# Side-chain changes in a minibinder against a putative pre-16S rRNA nuclease

The target is a putative pre-16S rRNA nuclease from the Patescibacteria group, possibly a single domain of it. Its binding site combines a helical surface with neighbouring strands and loops.

Target sequence: MKILGVDYGLKWIGLAMSDDENKMAFPCETLENNFKLFGRLNELIKKESIYKVIIGLPLNKNMKSTAQTTEVENWAEKLIKEVDLPIEFENEILTTKAADKSGAKNIHSAAAAILLQSYLDRK

Starting binder, 68 residues: SEELLQMFLDILEIYIIRAELYKELFLNDGEEGEKQYRKYIRRDFKQFKKHYKYFKKKMEEEEEEEEQ

A model of the two together, with the target as the first chain:
Amino acid sequence: MKILGVDYGLKWIGLAMSDDENKMAFPCETLENNFKLFGRLNELIKKESIYKVIIGLPLNKNMKSTAQTTEVENWAEKLIKEVDLPIEFENEILTTKAADKSGAKNIHSAAAAILLQSYLDRK
Amino acid sequence: SEELLQMFLDILEIYIIRAELYKELFLNDGEEGEKQYRKYIRRDFKQFKKHYKYFKKKMEEEEEEEEQ
């Protein structure tokens, strides 16, 4: 059973997945943040036997909440209603900013892998 | 194998971009900023080494399987 990592953005949702031993995180895919998103997430959750979701929580360099923090928290509340899985946050100061700077589509899934790996390394 | 390499390159690109952003964010904040810069760089580098070792091993395993 695997853990899903999520890098939430207004346009793009980056996805990453753990191995079955929950030791390594890998980029999975990047999805457009549109009305099809939760359907695609549910398909992935079933296909890969996901049992937990980790969402990157953007904070400023002083580890304080920003407007982006609140937006991610609000999105997570919607996600809880859709997937019925445990959801946890991983505090990050650079996740979305680093991905936005690249401009490449696949980079958002790599950002998700990095935040998921940070979570796995703390366990 | 090209898929594994691309996954690794995407990860590497993010670590590089993060290193540049840590410089922008912390290095002009004096001694405390330098301390934070070193903290985040060290965490990222330790994590990057873990990814590098894993992808190198997986690519070697795939190459051996394809040659058989």

All structures and outcomes here come from computation rather than measurement. Each variant is built on, and compared with, the reference, meaning the best design so far. Initially this is the starting binder, which meets the target with two helices and the loop between them.

## K50M

The predicted verdict on K50M is an equivalent binder. In binder helix 2, K50 lies against target M24 and forms a salt bridge with target D121. Methionine still touches D121 but gives up the charge pair and the M24 contact, which suggests that neither contributes much on balance. The change is not retained.

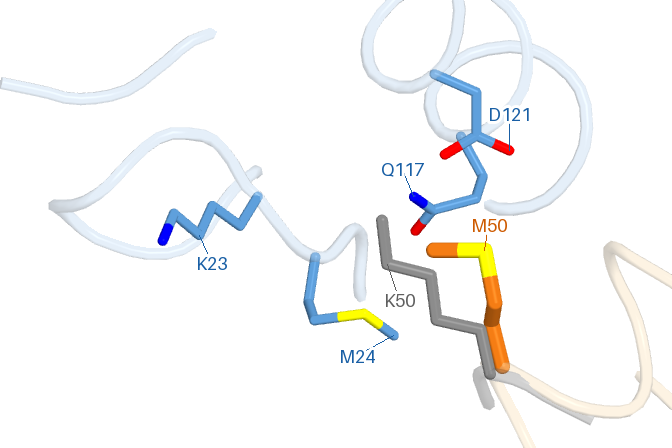
K50M beside target K23, M24, Q117 and D121, with the old side chain in gray, the new one in orange and target residues in blue. Each close-up shows one of several predicted models, with close polar atoms joined by dashes; the discussion ignores those that don't recur across predictions.

## L21A/Q47E

With L21A/Q47E in place, the binder is predicted to underperform the reference. In helix 1, L21 rests on target L94, K97, A98 and K101, whereas alanine makes no lasting contact. In helix 2, E47 keeps the glutamine's hydrogen bond to target S118 but puts a negative charge near target D121. Lost packing, repulsion or both could be responsible, and the pair is dropped.

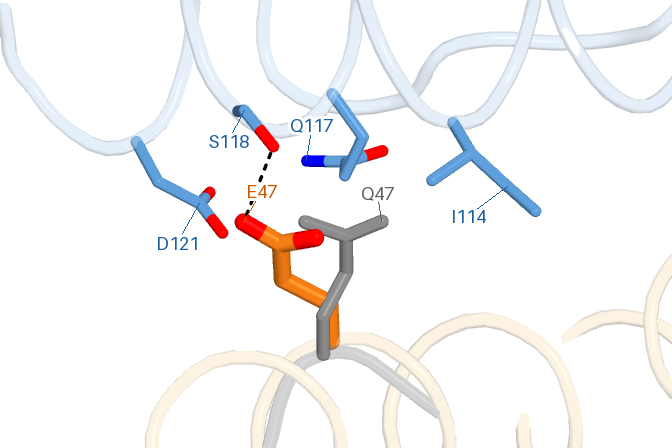
Q47E with target I114, Q117, S118 and D121.

## D10I/D29R

What D10I/D29R does to predicted binding is reduce it. Binder D10, in helix 1, only grazes target N106, I107 and A110, while isoleucine settles against N106 and I107. In the binder's loop, D29 pairs with target K61, but arginine finds no stable partner. Reversing the charge opposite a lysine is the likelier cause, although neither change is tested alone. Both are discarded.

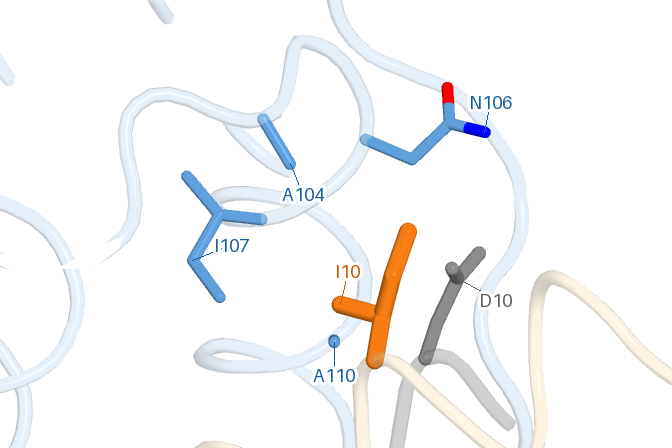
D10I with target A104, N106, I107 and A110.

## R18G

Introducing R18G lowers the binder's predicted affinity. The long arginine side chain in helix 1 lies across target L94 and I114, while glycine merely brushes target L94 and A98. Binder I14 gains contact with target A98 and A99, apparently without compensating. The cost may reflect lost packing as well as glycine's poor helix propensity, and R18 stays.

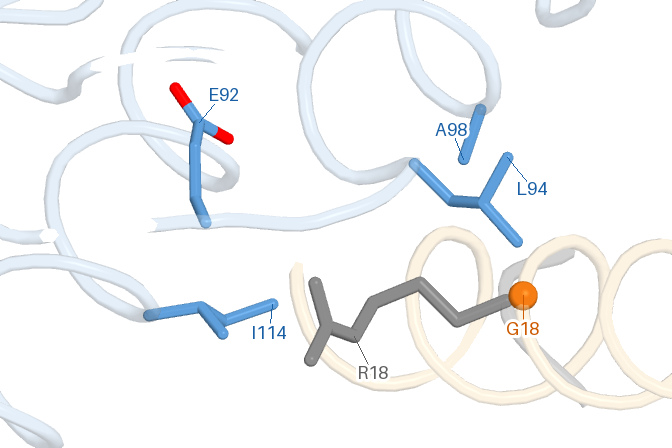
R18G with target E92, L94, A98 and I114.

## F26H

For F26H, the computed verdict is a binder on a par with the reference. Binder F26, late in helix 1, leans on target K61, and histidine does the same. A smaller, more polar ring thus seems adequate against this lysine. The reference is unchanged.

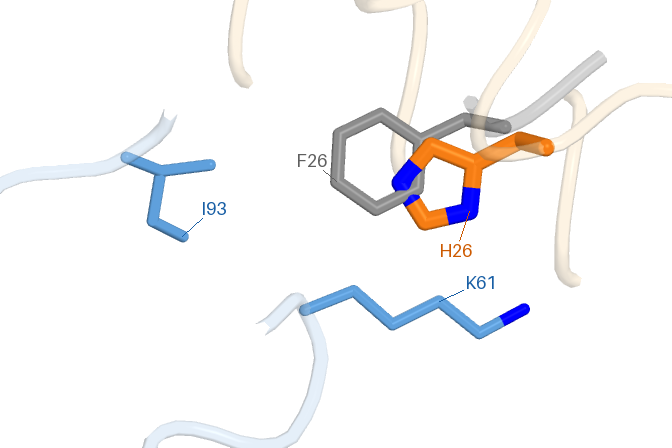
Binder change F26H with target K61 and I93.

## I17Y

With I17Y in place, the binder is expected to match the reference. Isoleucine and tyrosine at this helix 1 position both contact target A98, K101 and S102. There appears to be room for a ring, but the extra bulk reaches no new partner. Isoleucine is kept.

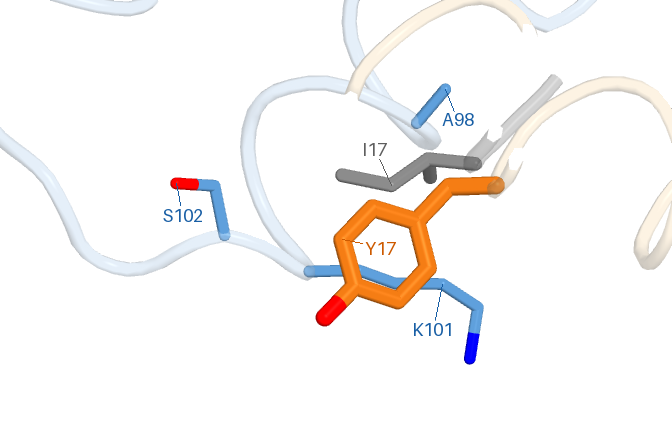
I17Y with target A98, K101 and S102.

## I14V

The effect of I14V on predicted binding is to improve it. This helix 1 residue sits on a nonpolar patch formed by target I107, A110, A111 and I114, and valine keeps all those contacts despite being a carbon smaller.

The differences arise elsewhere. Binder D10 now meets target N106, and binder Q47 adds a hydrogen bond to the backbone of target I114. Meanwhile, binder E13 and I17 let go of target S102, and binder L21 leaves target K97. The smaller side chain may let the helices seat more comfortably, though the contacts do not establish this. The I14V variant becomes the reference.

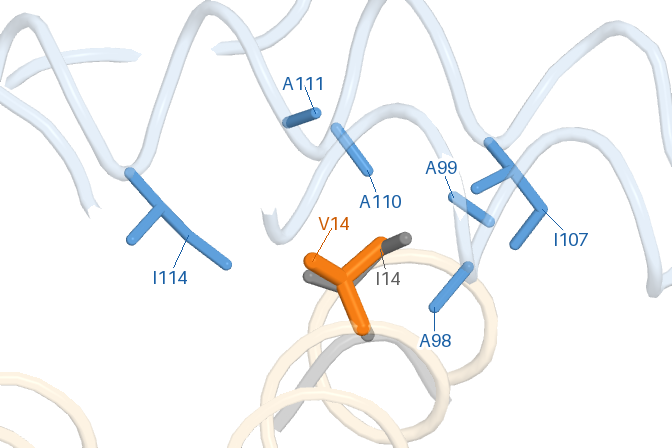
I14V with target A98, A99, I107, A110, A111 and I114.

## L21S

Introducing L21S leaves predicted affinity about the same. In this reference, binder L21 contacts only target L94, which serine also reaches. Elsewhere, binder I11 meets target I114 and binder E24 forms a salt bridge with target K97, while binder Q47 loses its bond to the target backbone. A large nonpolar side chain seems dispensable at position 21 in this setting. The variant is not adopted.

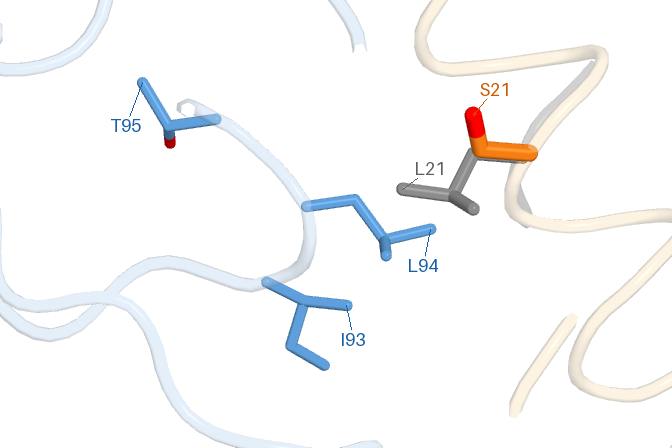
L21S with target I93, L94 and T95.

## M7W/I17V

The predicted verdict on M7W/I17V is a severely impaired binder. Early in helix 1, M7 touches target P27, and tryptophan extends that contact to target F26. Shortening binder I17 to valine preserves contact with target A98 but not A99. Binder Q47 and H51 both lose their hydrogen bonds to the target backbone, and binder D10 leaves target N106. The bulky indole may shift the binder's seating, but its effect cannot be separated from that of I17V. Neither change is kept.

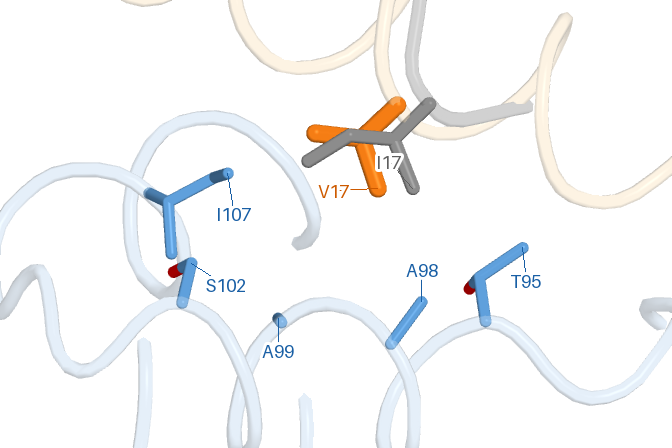
I17V with target T95, A98, A99, S102 and I107.

## D29E

With D29E in place, modelled binding matches that of the reference. Glutamate preserves the loop's salt bridge to target K61, suggesting that either length of acidic side chain will serve. The bond from binder Q47 to the backbone of target I114 disappears without evident cost. The reference retains D29.

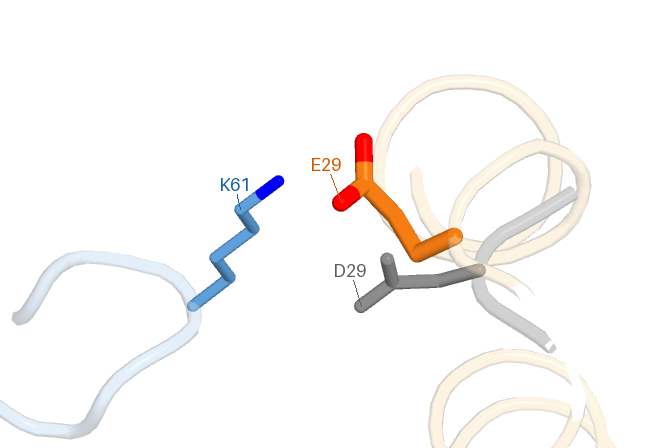
D29E with target K61.

## M7W/Q47V

What M7W/Q47V does to computed binding is weaken it. Here tryptophan contacts only target P27, as methionine does. Valine at binder position 47 still touches target Q117, but it cannot make the glutamine's hydrogen bonds to target S118 and the I114 backbone. That polar loss is a plausible cause, although M7W may share the responsibility. The pair is set aside.

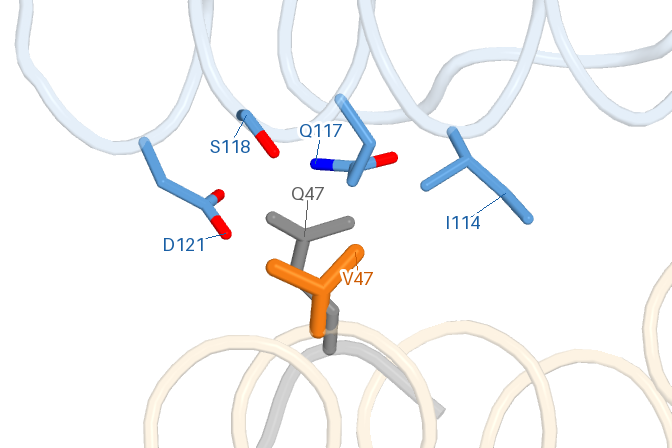
Q47V with target I114, Q117, S118 and D121.

## F26E/Y54I

Introducing F26E/Y54I sharply decreases predicted affinity. In this reference, binder F26 lies against target K61 and I93. Glutamate holds neither, even though its charge complements the lysine. In helix 2, isoleucine keeps the contacts of Y54 with target M24 and F26, but offers them no aromatic face.

Helix 1 also exchanges partners: binder V14 loses target A111, while binder E13 and R18 gain hydrogen bonds to target S102 and T95, respectively. Removal of either ring could underlie the decline, and both rings stay in the reference.

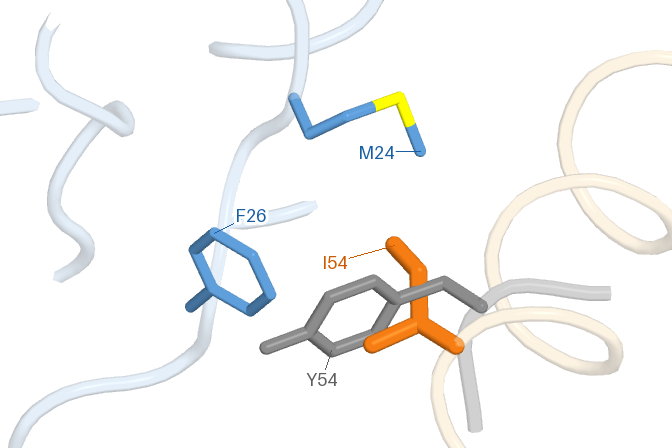
Y54I with target M24 and F26.

## L21S/H51F

For L21S/H51F, the computed verdict is an improved binder. In helix 2, H51 touches target Q117 and hydrogen-bonds to the backbone of target A25. Phenylalanine gives up that bond and nestles among target M24, A113, I114 and Q117, a largely nonpolar setting suited to its ring. Binder position 21 trades contact with target L94 for a serine hydrogen bond to target T95. Nearby, binder L25 moves its packing from target K61 to I93, and binder R18 leaves target I114.

Because L21S alone is neutral on the same reference, H51F probably drives the gain, though the changes may cooperate. Both are carried forward with I14V as the new reference.

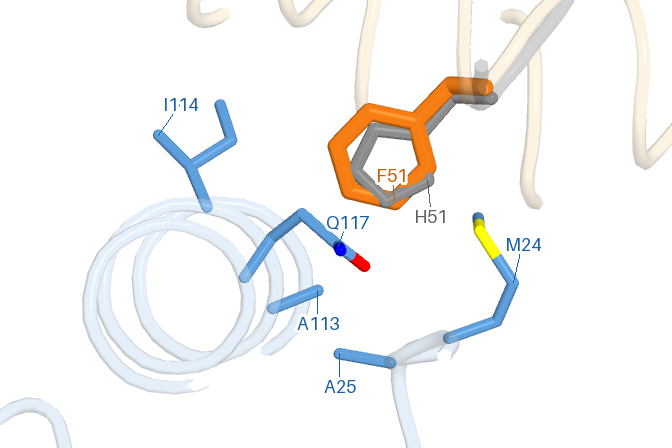
H51F with target M24, A25, A113, I114 and Q117.

## F51I

With F51I in place, the binder is predicted to fall short of the reference. Isoleucine retains target Q117 but loses M24, A113 and I114. New contacts from binder R18 to target I114 and from binder F55 to target F26 do not make up the difference. Nonpolar character alone seems insufficient here without the ring's reach and flat shape, and F51 remains.

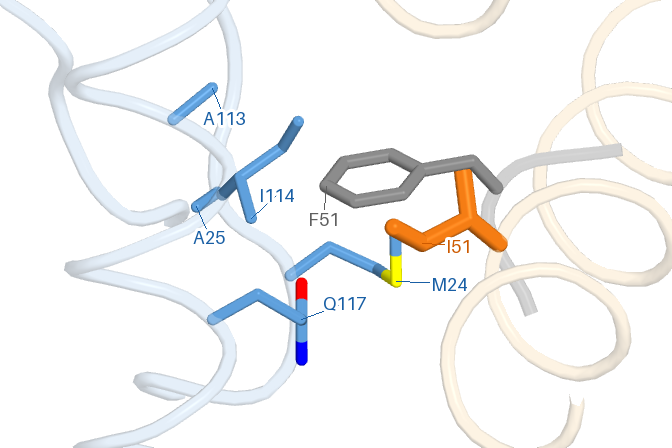
F51I with target M24, A25, A113, I114 and Q117.

## E63A

What E63A does to predicted binding is essentially nothing. Neither glutamate nor alanine at this position late in helix 2 makes a persistent target contact, which is consistent with the result. The change is not carried forward.

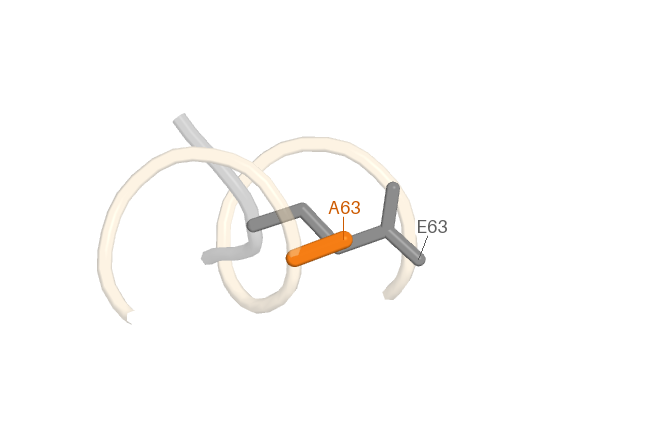
E63A, with no target residue near enough to be drawn.

## I17M/F55Y

Introducing I17M/F55Y leaves expected affinity roughly unchanged. Binder I17 now rests on target K97, whereas methionine only skims target K97, A98, A99 and I107. In helix 2, F55 has no regular partner, and tyrosine makes just glancing contact with target F26 and P27. Neither replacement appears to engage firmly, and the reference stands.

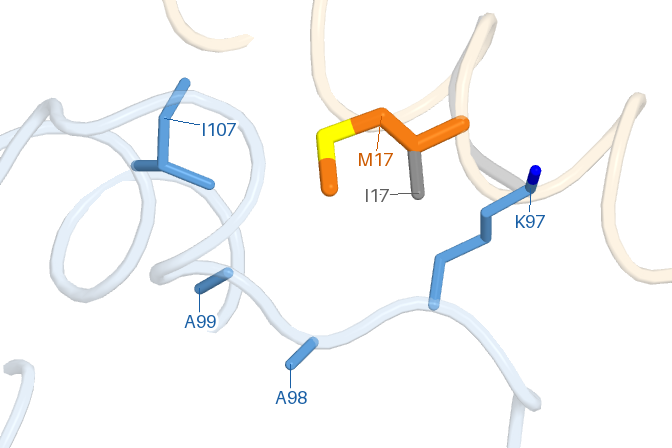
I17M with target K97, A98, A99 and I107.

## Q47F

The predicted verdict on Q47F is a greatly impaired binder. Glutamine lies against target Q117 and hydrogen-bonds to target S118. Phenylalanine loses both interactions and places a nonpolar ring against target S118 and D121, a probable mismatch of size and polarity. A new salt bridge between binder R18 and target E92 does not rescue the variant, and Q47 is kept.

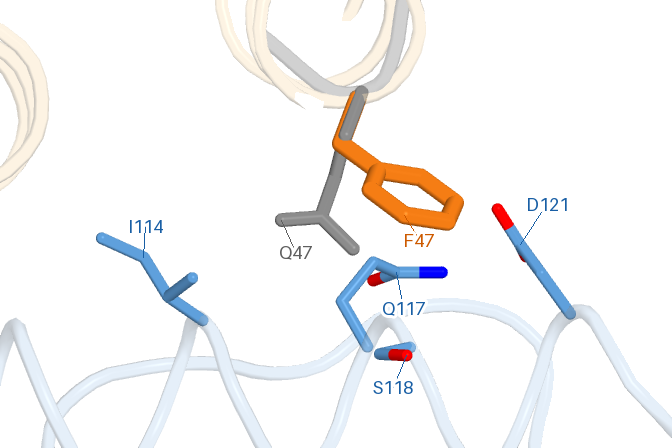
Q47F with target I114, Q117, S118 and D121.

## The resulting design

The best design is I14V/L21S/H51F. It is predicted to bind far better than the starting binder, and its interface is modelled with confidence.

Final sequence: SEELLQMFLDILEVYIIRAESYKELFLNDGEEGEKQYRKYIRRDFKQFKKFYKYFKKKMEEEEEEEEQ

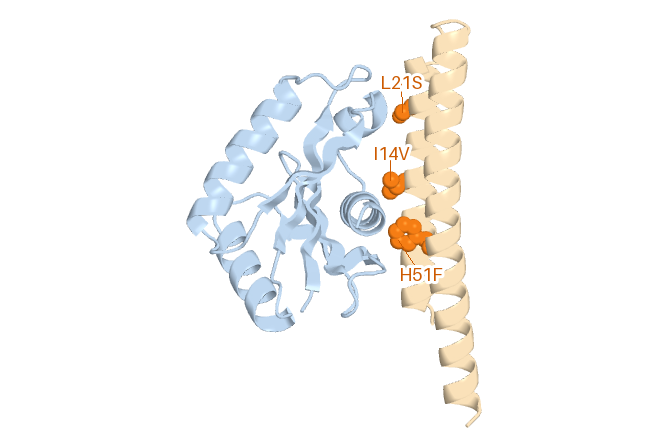
The whole final complex, with the target in pale blue, the binder in pale orange and the side chains that differ from the start as orange spheres.

## What the target wants from a binder

The predictions favor a well-fitted nonpolar centre around target I114. Valine is preferred to isoleucine at binder position 14, against target I107, A110, A111 and I114. Phenylalanine is favored at position 51, where it spans target M24, A113, I114 and Q117.

Beside this centre, the predictions favor glutamine at binder position 47, which hydrogen-bonds to target S118 without bringing a like charge near D121. Less certainly, since the losses come from paired changes, they favor an acid at position 29 facing target K61, a ring at position 26 against the same lysine, and tyrosine at position 54 over target M24 and F26. Serine at position 21 can bond to target T95 but brings no gain alone. Binder positions 50, 55 and 63 tolerate the replacements tried, and position 17 accepts tyrosine or methionine.

The predictions argue against glycine at binder position 18, phenylalanine at 47 and isoleucine at 51. Tryptophan at position 7 is also suspect, as both variants carrying it fare worse, although it is never tested alone.